# Reading an antibody interface on thymidylate synthase

An arginine on a helix of the target, a bacterial thymidylate synthase, lay against two light-chain loops of the starting antibody Fv. Every structure and binding outcome described here was predicted by computer, and none was measured.

Target sequence: MQITHLLEYTSRTQLRQWLAENHQTAKECWVTVNRSKQPRTDCIPYVEAVEEALCFGWIDSTVKRLPDGRCAQRLSPRRKSSHWTDLNLQRCRSLAERGLMTEAGWQAMPE

Starting Fv: VH: QVQLVQSGAEVKKPGASVKVSCKASGYTFTKRTIHWVRQAPGQGLEWMGWIIPGNGATNFAQIFQGRVTLTRDTSISTAYMDLNRLKSDDTAVYYCARGGDEGSKYHTQAMDVWGAGTTVTVSS VL: DIQMTQSPSSLSASVGDRVTITCQASQDIGKFLNWYQQQPGKAPKLLIYDATSLQTGVPSRFSGSGSGTDFTFTISSLQPEDIGTYYCQQGLSFPTFGGGTKLEIK

Modelled complex:
């Protein structure tokens, strides 16, 4: 799978802005993330990218390692019939308690 | 013409409950979030919560936990705010306001149409 | 909760003056910021959303700028009808409003 639109953001609010503008019309994005335990300032922590995706009814999938130690994380809209993991359900509940969930994220959640 | 028409003024005693209605017209009620915001006399704006009329999902400010209930009746395009265990400092004007339906207005939680407000006075 | 600090709390200006109001967020909110006008005895009215975007029907003398934590609202040439209280509001999480800026006209 080819990386066709790599978002090189350094904060979760940049990714949130992109999702706010594009989550209804885009089929995917790739965002640079840190999946290591060593902190980085040149990309978003992986968990934060997943959290923003969940806020808009999107999910993470394929990941590719980049030469500089960052990862390119694919994000895309959830399919209507997708199964929910317990981890992602807990993440959504936490996001709701923090006031971060959007209507799109709520619409994507199981009843 | 988009409108949010609110129920009339209420006078309540401490410990009572109040239910304020907000009837929407001029747009598809189920397509836009409804926010509730209050303003005590001489004070600023205080967000209380929102409801998504299409599915009934709600979200609330922590300070109203357990005291506020948001509901709607989609057959009459009306949202409701119930506040119980009223205290004198709940005296305020209560507004309903429509959220955006696309783009930045929706995701910034901008409130683009407001009701005229409902004055609730809580006094012994 | 994200706190919004609005400055000044009040100001008085003459018709034709340039008016500037600032709003500071307690954390990075990107551009998730809105501005409202509330004239005396009336409901709030949305002026600016997404930090910089002018709401339909709002005069072009109103503008907004900023991102992150520091935001500015400007009236380029004050008019008599601009009297009222102005509020910023963040929409990143649980909405919160600034304390308001009361604008009086000399």
């Amino acid at each position: 799978m080819q990386i066709t639109h790599l978002l090189e953001y350094t904060s979760r609010t940049q990714l949130r802005q992109w999702l706010a503008e594009n989550h209804q019309t885009a089929k995917e994005c790739w965002v640079t993330v840190n999946r290591s335990k060593q902190p980085r300032t040149d990309c978003i922590p992986y968990v934060e990218a997943v959290e923003e995706a969940l806020c808009f009814g999107w999910i993470d999938s394929t990941v590719k390692r980049l030469p500089d130690g960052r990862c390119a994380q694919r994000l895309s809209p959830r399919r209507k019939s997708s199964h929910w993991t317990d981890l992602n359900l807990q993440r959504c509940r936490s996001l709701a308690e923090r006031g971060l969930m959007t209507e799109a994220g709520w619409q994507a959640m199981p009843e | 013409q988009v409108q949010l028409v609110q129920s009339g003024a209420e006078v309540k005693k401490p410990g009572a409950s109040v239910k304020v209605s907000c009837k929407a017209s001029g747009y598809t009620f189920t397509k836009r979030t409804i926010h509730w915001v209050r303003q005590a006399p001489g004070q600023g704006l205080e967000w209380m919560g929102w409801i998504i009329p299409g599915n009934g999902a709600t979200n609330f400010a922590q300070i109203f936990q357990g005291r506020v209930t948001l509901t709607r009746d989609t057959s009459i395009s009306t949202a409701y705010m119930d506040l119980n265990r009223l205290k004198s400092d709940d005296t305020a004007v209560y507004y309903c306001a429509r959220g955006g339906d696309e783009g930045s207005k929706y995701h910034t939680q901008a409130m683009d149409v407001w009701g005229a407000g409902t004055t609730v006075t809580v006094s012994s | 909760d994200i706190q919004m600090t609005q400055s000044p709390s009040s100001l008085s200006a003459s018709v034709g003056d340039r008016v500037t109001i600032t709003c500071q967020a307690s954390q990075d909110i990107g551009k998730f910021l809105n501005w409202y006008q509330q004239q005396p005895g009336k409901a709030p009215k949305l002026l600016i959303y997404d930090a910089t975007s002018l709401q339909t029907g709002v005069p072009s003398r109103f503008s907004g700028s900023g991102s992150g934590t520091d935001f500015t609202f400007t009236i380029s040439s004050l008019q008599p009808e601009d009297i009222g209280t102005y509020y910023c509001q963040q929409g990143l999480s649980f909405p919160t409003f600034g304390g308001g800026t009361k604008l009086e006209i000399k």

That arginine was target R16. Residues are numbered sequentially along each chain, without an antibody numbering scheme, and antibody residues are marked heavy or light. Each variant carried one swap and was compared with the running best, initially the starting Fv.

## The light chain along the R16 helix

Light D28L brought a large predicted loss. The aspartate, in CDR-L1, had formed a hydrogen bond with target T13, which a leucine side chain cannot do. The variant could not be placed reliably on the target, so the missing bond is only a plausible cause.

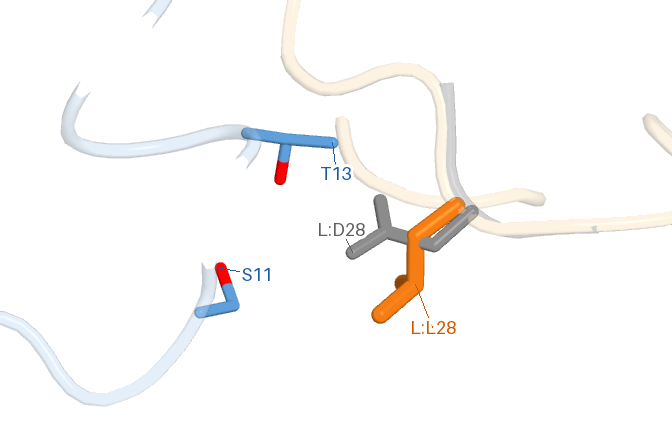
Light D28L laid onto the earlier design's pose near target S11 and T13, with the old side chain gray, the new one orange and the target's residues blue. Each close-up shows one of several predicted models, with close polar atoms joined by dashes; the discussion ignores those that don't recur across predictions.

Light L92Y, in CDR-L3, was superior by the score and became the running best. Leucine had rested against target R16 and bonded to it through its own backbone. Tyrosine lay against target T13, R16 and L100 and formed hydrogen bonds with R12 and E52. A broad ring tipped with a hydroxyl probably suited this mix of nonpolar surface and charged groups. Light D28 also gained a bond to target S11, while light S93 slipped away from target G99.

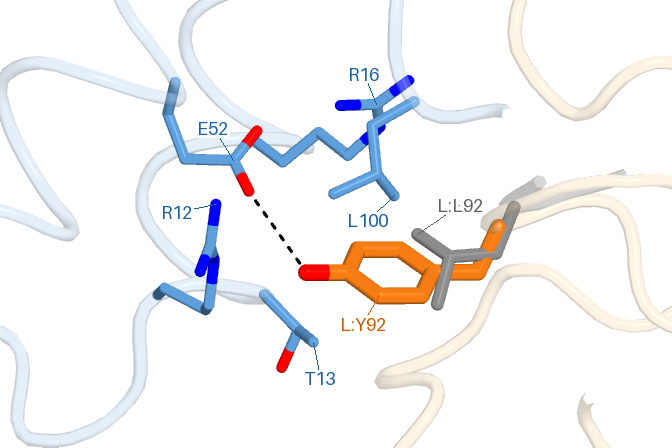
Light L92Y with target R12, T13, R16, E52 and L100.

## CDR-H1 beside target E103

Heavy T33S left predicted binding essentially unchanged and was not kept. The threonine had bonded to target E103 in the starting Fv, but only grazed it in the running best. Serine made no lasting contact, so there was apparently little to lose.

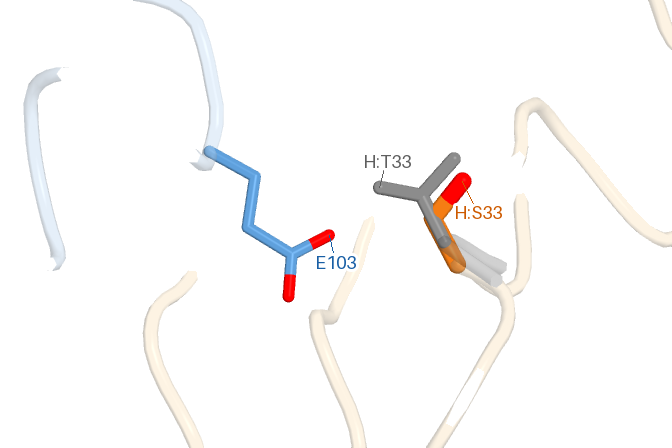
Heavy T33S with target E103.

## CDR-L3 between target R12 and L100

Light Y92T was expected to be a much weaker binder. Threonine keeps a hydroxyl, but on a side chain probably too short to span tyrosine's partners. No dependable binding arrangement emerged, leaving its contacts unknown.

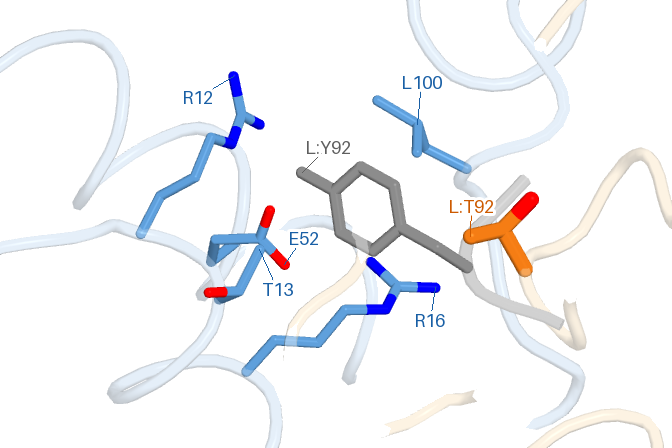
Light Y92T laid onto the earlier design's pose, with target R12, T13, R16, E52 and L100.

Light Y92N was also far inferior by the score. Asparagine made only a backbone hydrogen bond to target R16, as leucine had, but without leucine's packing or any of tyrosine's contacts. Elsewhere, light D28 lost target S11, heavy H107 lost target H23 and F56, and heavy D101 approached the similarly charged target E103. Light F32 newly reached target A20. A small polar group seemed a poor replacement for the ring.

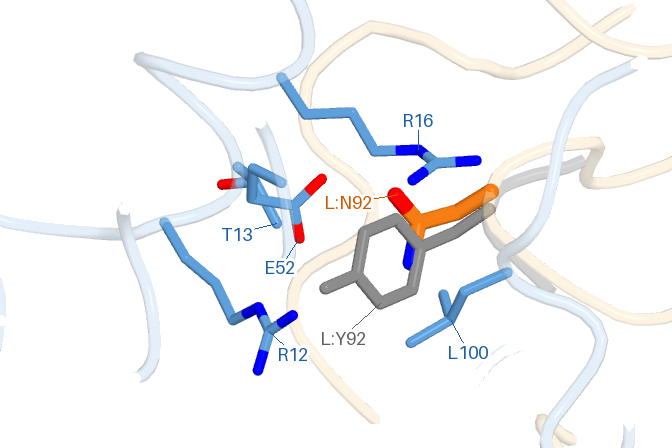
Light Y92N with target R12, T13, R16, E52 and L100.

## The edge of CDR-H2

Heavy T58V made no appreciable difference to the prediction and was set aside. Neither threonine nor the similarly shaped valine stayed in touch with the target. Heavy H107 lost its bond to target H23, while light D50 moved away from the like charge of target E21. These distant shifts had no evident link to the swap.

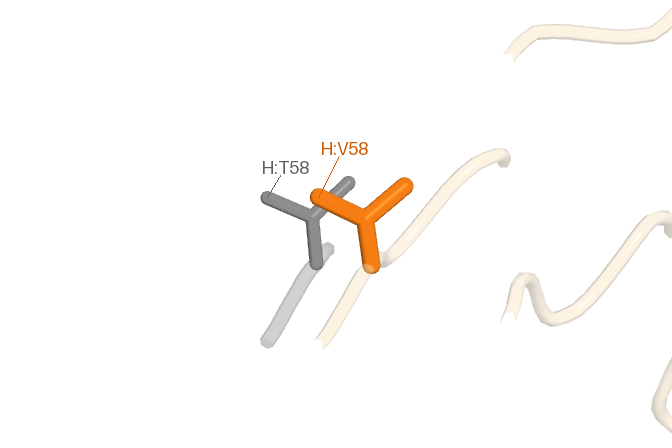
Heavy T58V, with no target residue close enough to be drawn.

## CDR-L1 facing target T13

Light G30I was expected to hurt badly. Glycine had only brushed target T13, whereas isoleucine pressed against target R16 and Q17, and light S93 regained target G99. However, light D28 lost its bonds to target S11 and T13, and heavy I52 left target E103. The added bulk probably displaced the antibody, so new packing came at the price of existing bonds.

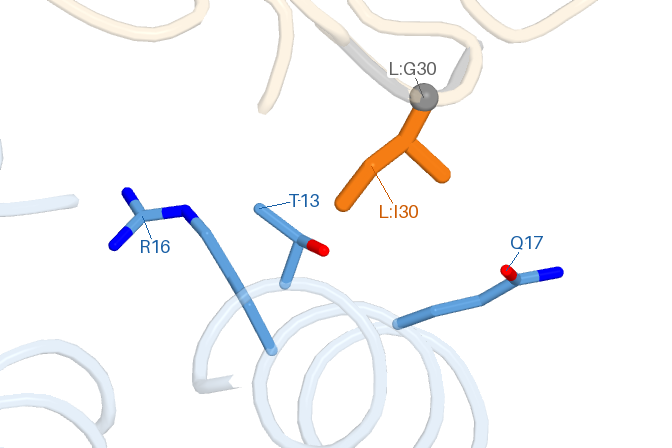
Light G30I with target T13, R16 and Q17, the old binder laid onto the new pose.

Light D28L, now made alongside light Y92, gave a poorer predicted binder. Aspartate had bonded to target S11 and T13 and nestled against T13, which leucine scarcely reached. Heavy H107 also left target A20, and light D50 drew away from target E21. Serine and threonine offer hydrogen-bond donors, which likely explains why a carboxylate served better here than a hydrocarbon.

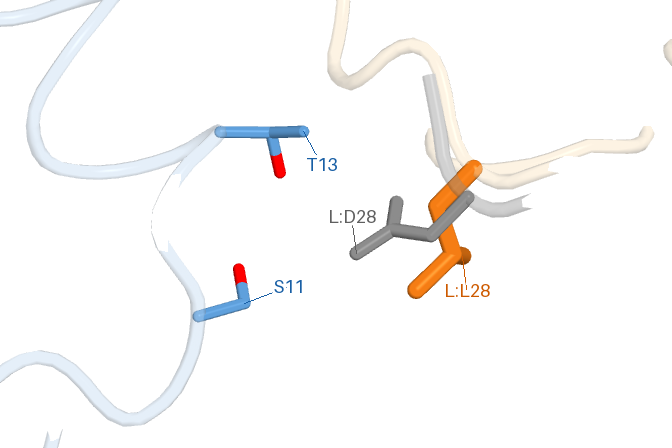
Light D28L with target S11 and T13.

## CDR-H3 and the target G99 loop

Heavy Q109R produced a predicted gain and was carried forward, together with light Y92, as the running best. Glutamine had just skimmed target G99, while arginine formed hydrogen bonds to the backbone of target G99 and M101. Its length and guanidinium donors are well suited to backbone carbonyls. Those bonds apparently outweighed its closeness to the positive target R16 and the loss of heavy H107's contacts with target H23 and F56. Light D50 also moved off target E21, which may have eased a repulsion.

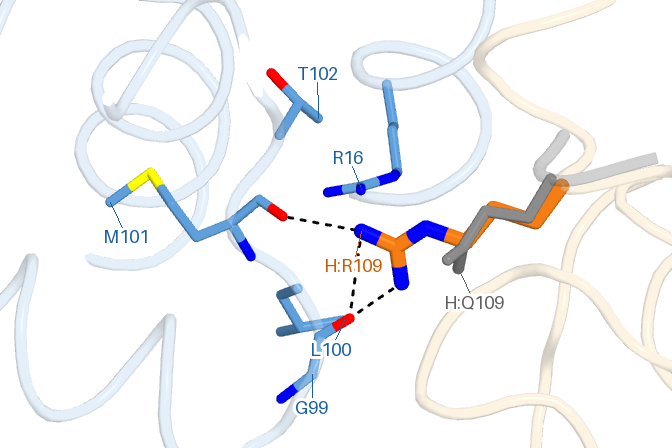
Heavy Q109R with target R16, G99, L100, M101 and T102.

## CDR-L1 at target S11 and T13

With light D28S, the predicted loss was large. Serine can form hydrogen bonds, yet it kept neither of aspartate's bonds to target S11 and T13, and hardly met T13 at all. Light Y92 also lost target E52, although heavy H107 recovered target F56. Taken with the leucine variants, this suggested that the position needed aspartate's reach and accepting oxygens, and that polarity alone was insufficient.

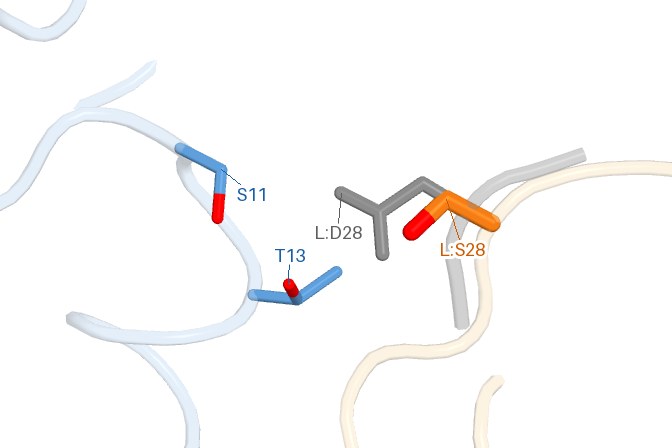
Light D28S with target S11 and T13.

## CDR-H3 between target R16 and M101

Heavy R109W was inferior by the score. Tryptophan removed the like-charge pairing with target R16, which it touched only faintly, but gave up the bonds to the backbone of target G99 and M101. New contact between heavy A57 and target W106 did not compensate. Since glutamine had also lacked those bonds, they seemed to matter more than bulk or neutrality.

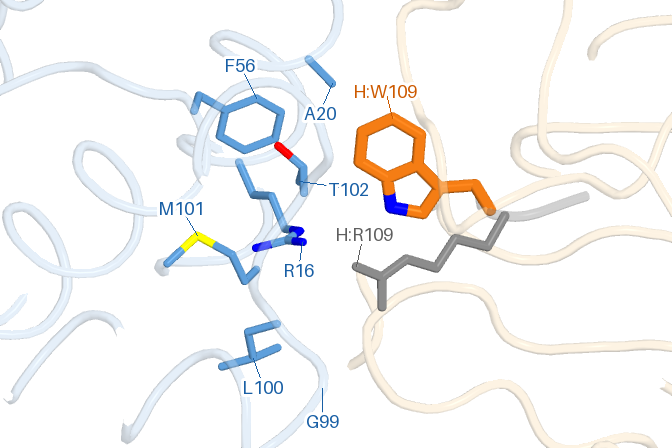
Heavy R109W with target R16, A20, F56, G99, L100, M101 and T102.

## CDR-L3 from target R12 to G99

Light Y92Q yielded a much poorer predicted binder. Glutamine traded all of tyrosine's contacts for a hydrogen bond to target T13, and light D28 lost its bonds to target S11 and T13. Heavy W50, A57 and N59 picked up target G99, W106 and the A96 backbone, respectively, without making up the difference. As with asparagine, an amide apparently could not replace combined packing and bonding.

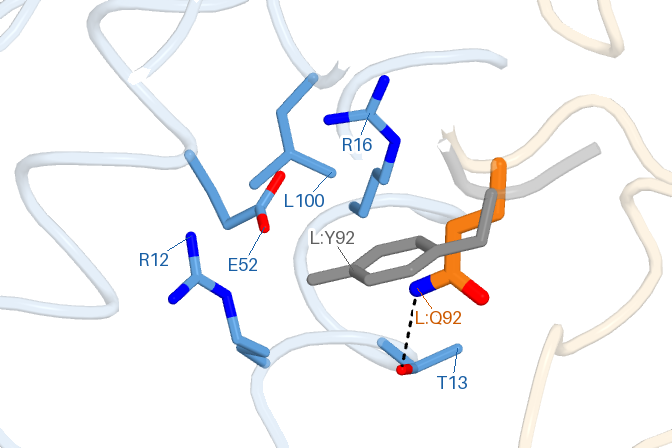
Light Y92Q with target R12, T13, R16, E52 and L100.

Light S93R was expected to bind far more weakly. In the running best, the small serine sat against target G99. Arginine may have crowded that loop or been repelled by target R98, but the variant's placement was too uncertain to tell.

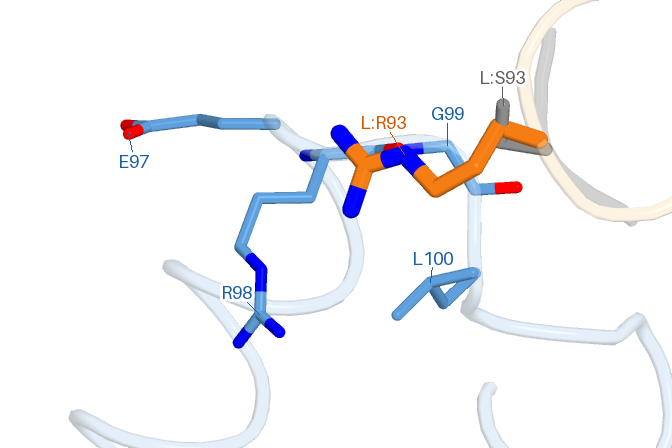
Light S93R laid onto the earlier design's pose, with target E97, R98, G99 and L100.

## CDR-H3 over target F56 and T102

Heavy Y106T was about level by the score and was not adopted. Tyrosine had leaned on target F56 and T102, while threonine held no persistent contact. That packing seemed to contribute little.

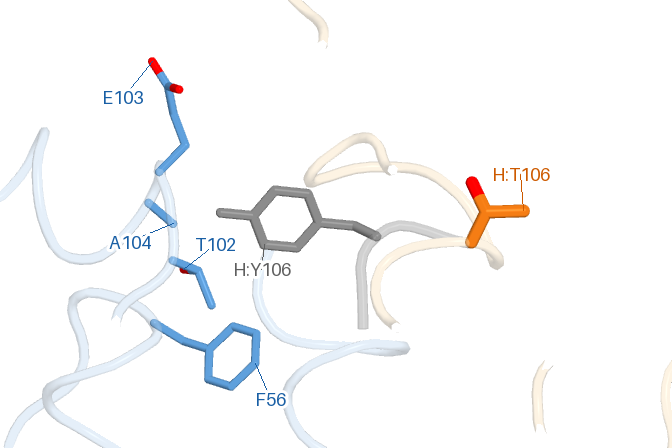
Heavy Y106T with target F56, T102, E103 and A104.

Heavy Y106R likewise gave neither a clear predicted gain nor a loss, and tyrosine stayed. Arginine lost the same packing and found no stable partner, even with the acidic target E103 nearby. An opposite charge in the neighborhood did not guarantee a salt bridge.

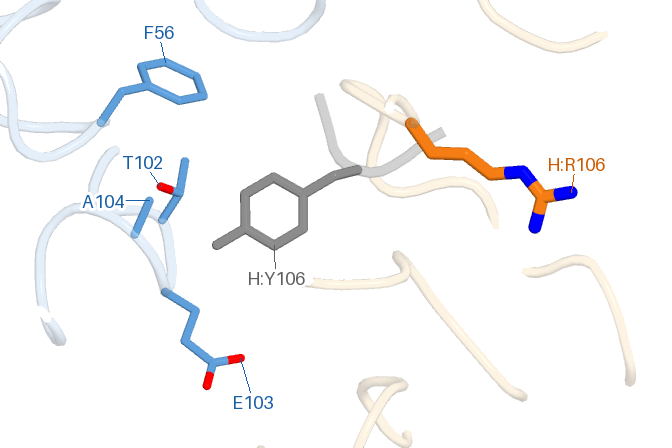
Heavy Y106R with target F56, T102, E103 and A104.

## The assembled interface

The best design overall carried light L92Y + heavy Q109R. It was expected to be a much stronger binder than the starting Fv, and its interface was modelled with confidence.

Final Fv: VH: QVQLVQSGAEVKKPGASVKVSCKASGYTFTKRTIHWVRQAPGQGLEWMGWIIPGNGATNFAQIFQGRVTLTRDTSISTAYMDLNRLKSDDTAVYYCARGGDEGSKYHTRAMDVWGAGTTVTVSS VL: DIQMTQSPSSLSASVGDRVTITCQASQDIGKFLNWYQQQPGKAPKLLIYDATSLQTGVPSRFSGSGSGTDFTFTISSLQPEDIGTYYCQQGYSFPTFGGGTKLEIK

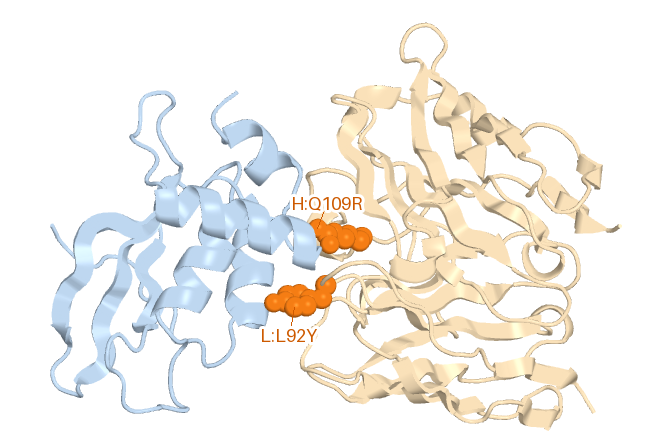
The whole final complex, with the target pale blue, the binder pale orange and the side chains that differ from the start as orange spheres.

The predictions favored an interface resting on light 28, light 92 and heavy 109. Light 28 did best as aspartate, bonding to target S11 and T13. Light 92 did best as tyrosine, covering target T13, R16 and L100 while bonding to R12 and E52. Heavy 109 did best as arginine, reaching the backbone of target G99 and M101.

Around these, light F32 lay on target R16 and Q17, light F94 on target E97 through G99, heavy I52 on target E103 and heavy H107 on target A20, though none was tested by a swap. Heavy 33, 58 and 106 tolerated the swaps tried.

The predictions argued against leucine or serine at light 28, smaller side chains at light 92 and tryptophan at heavy 109. They also favored keeping light G30 and S93 small, since a bulkier residue at either position brought a large predicted loss.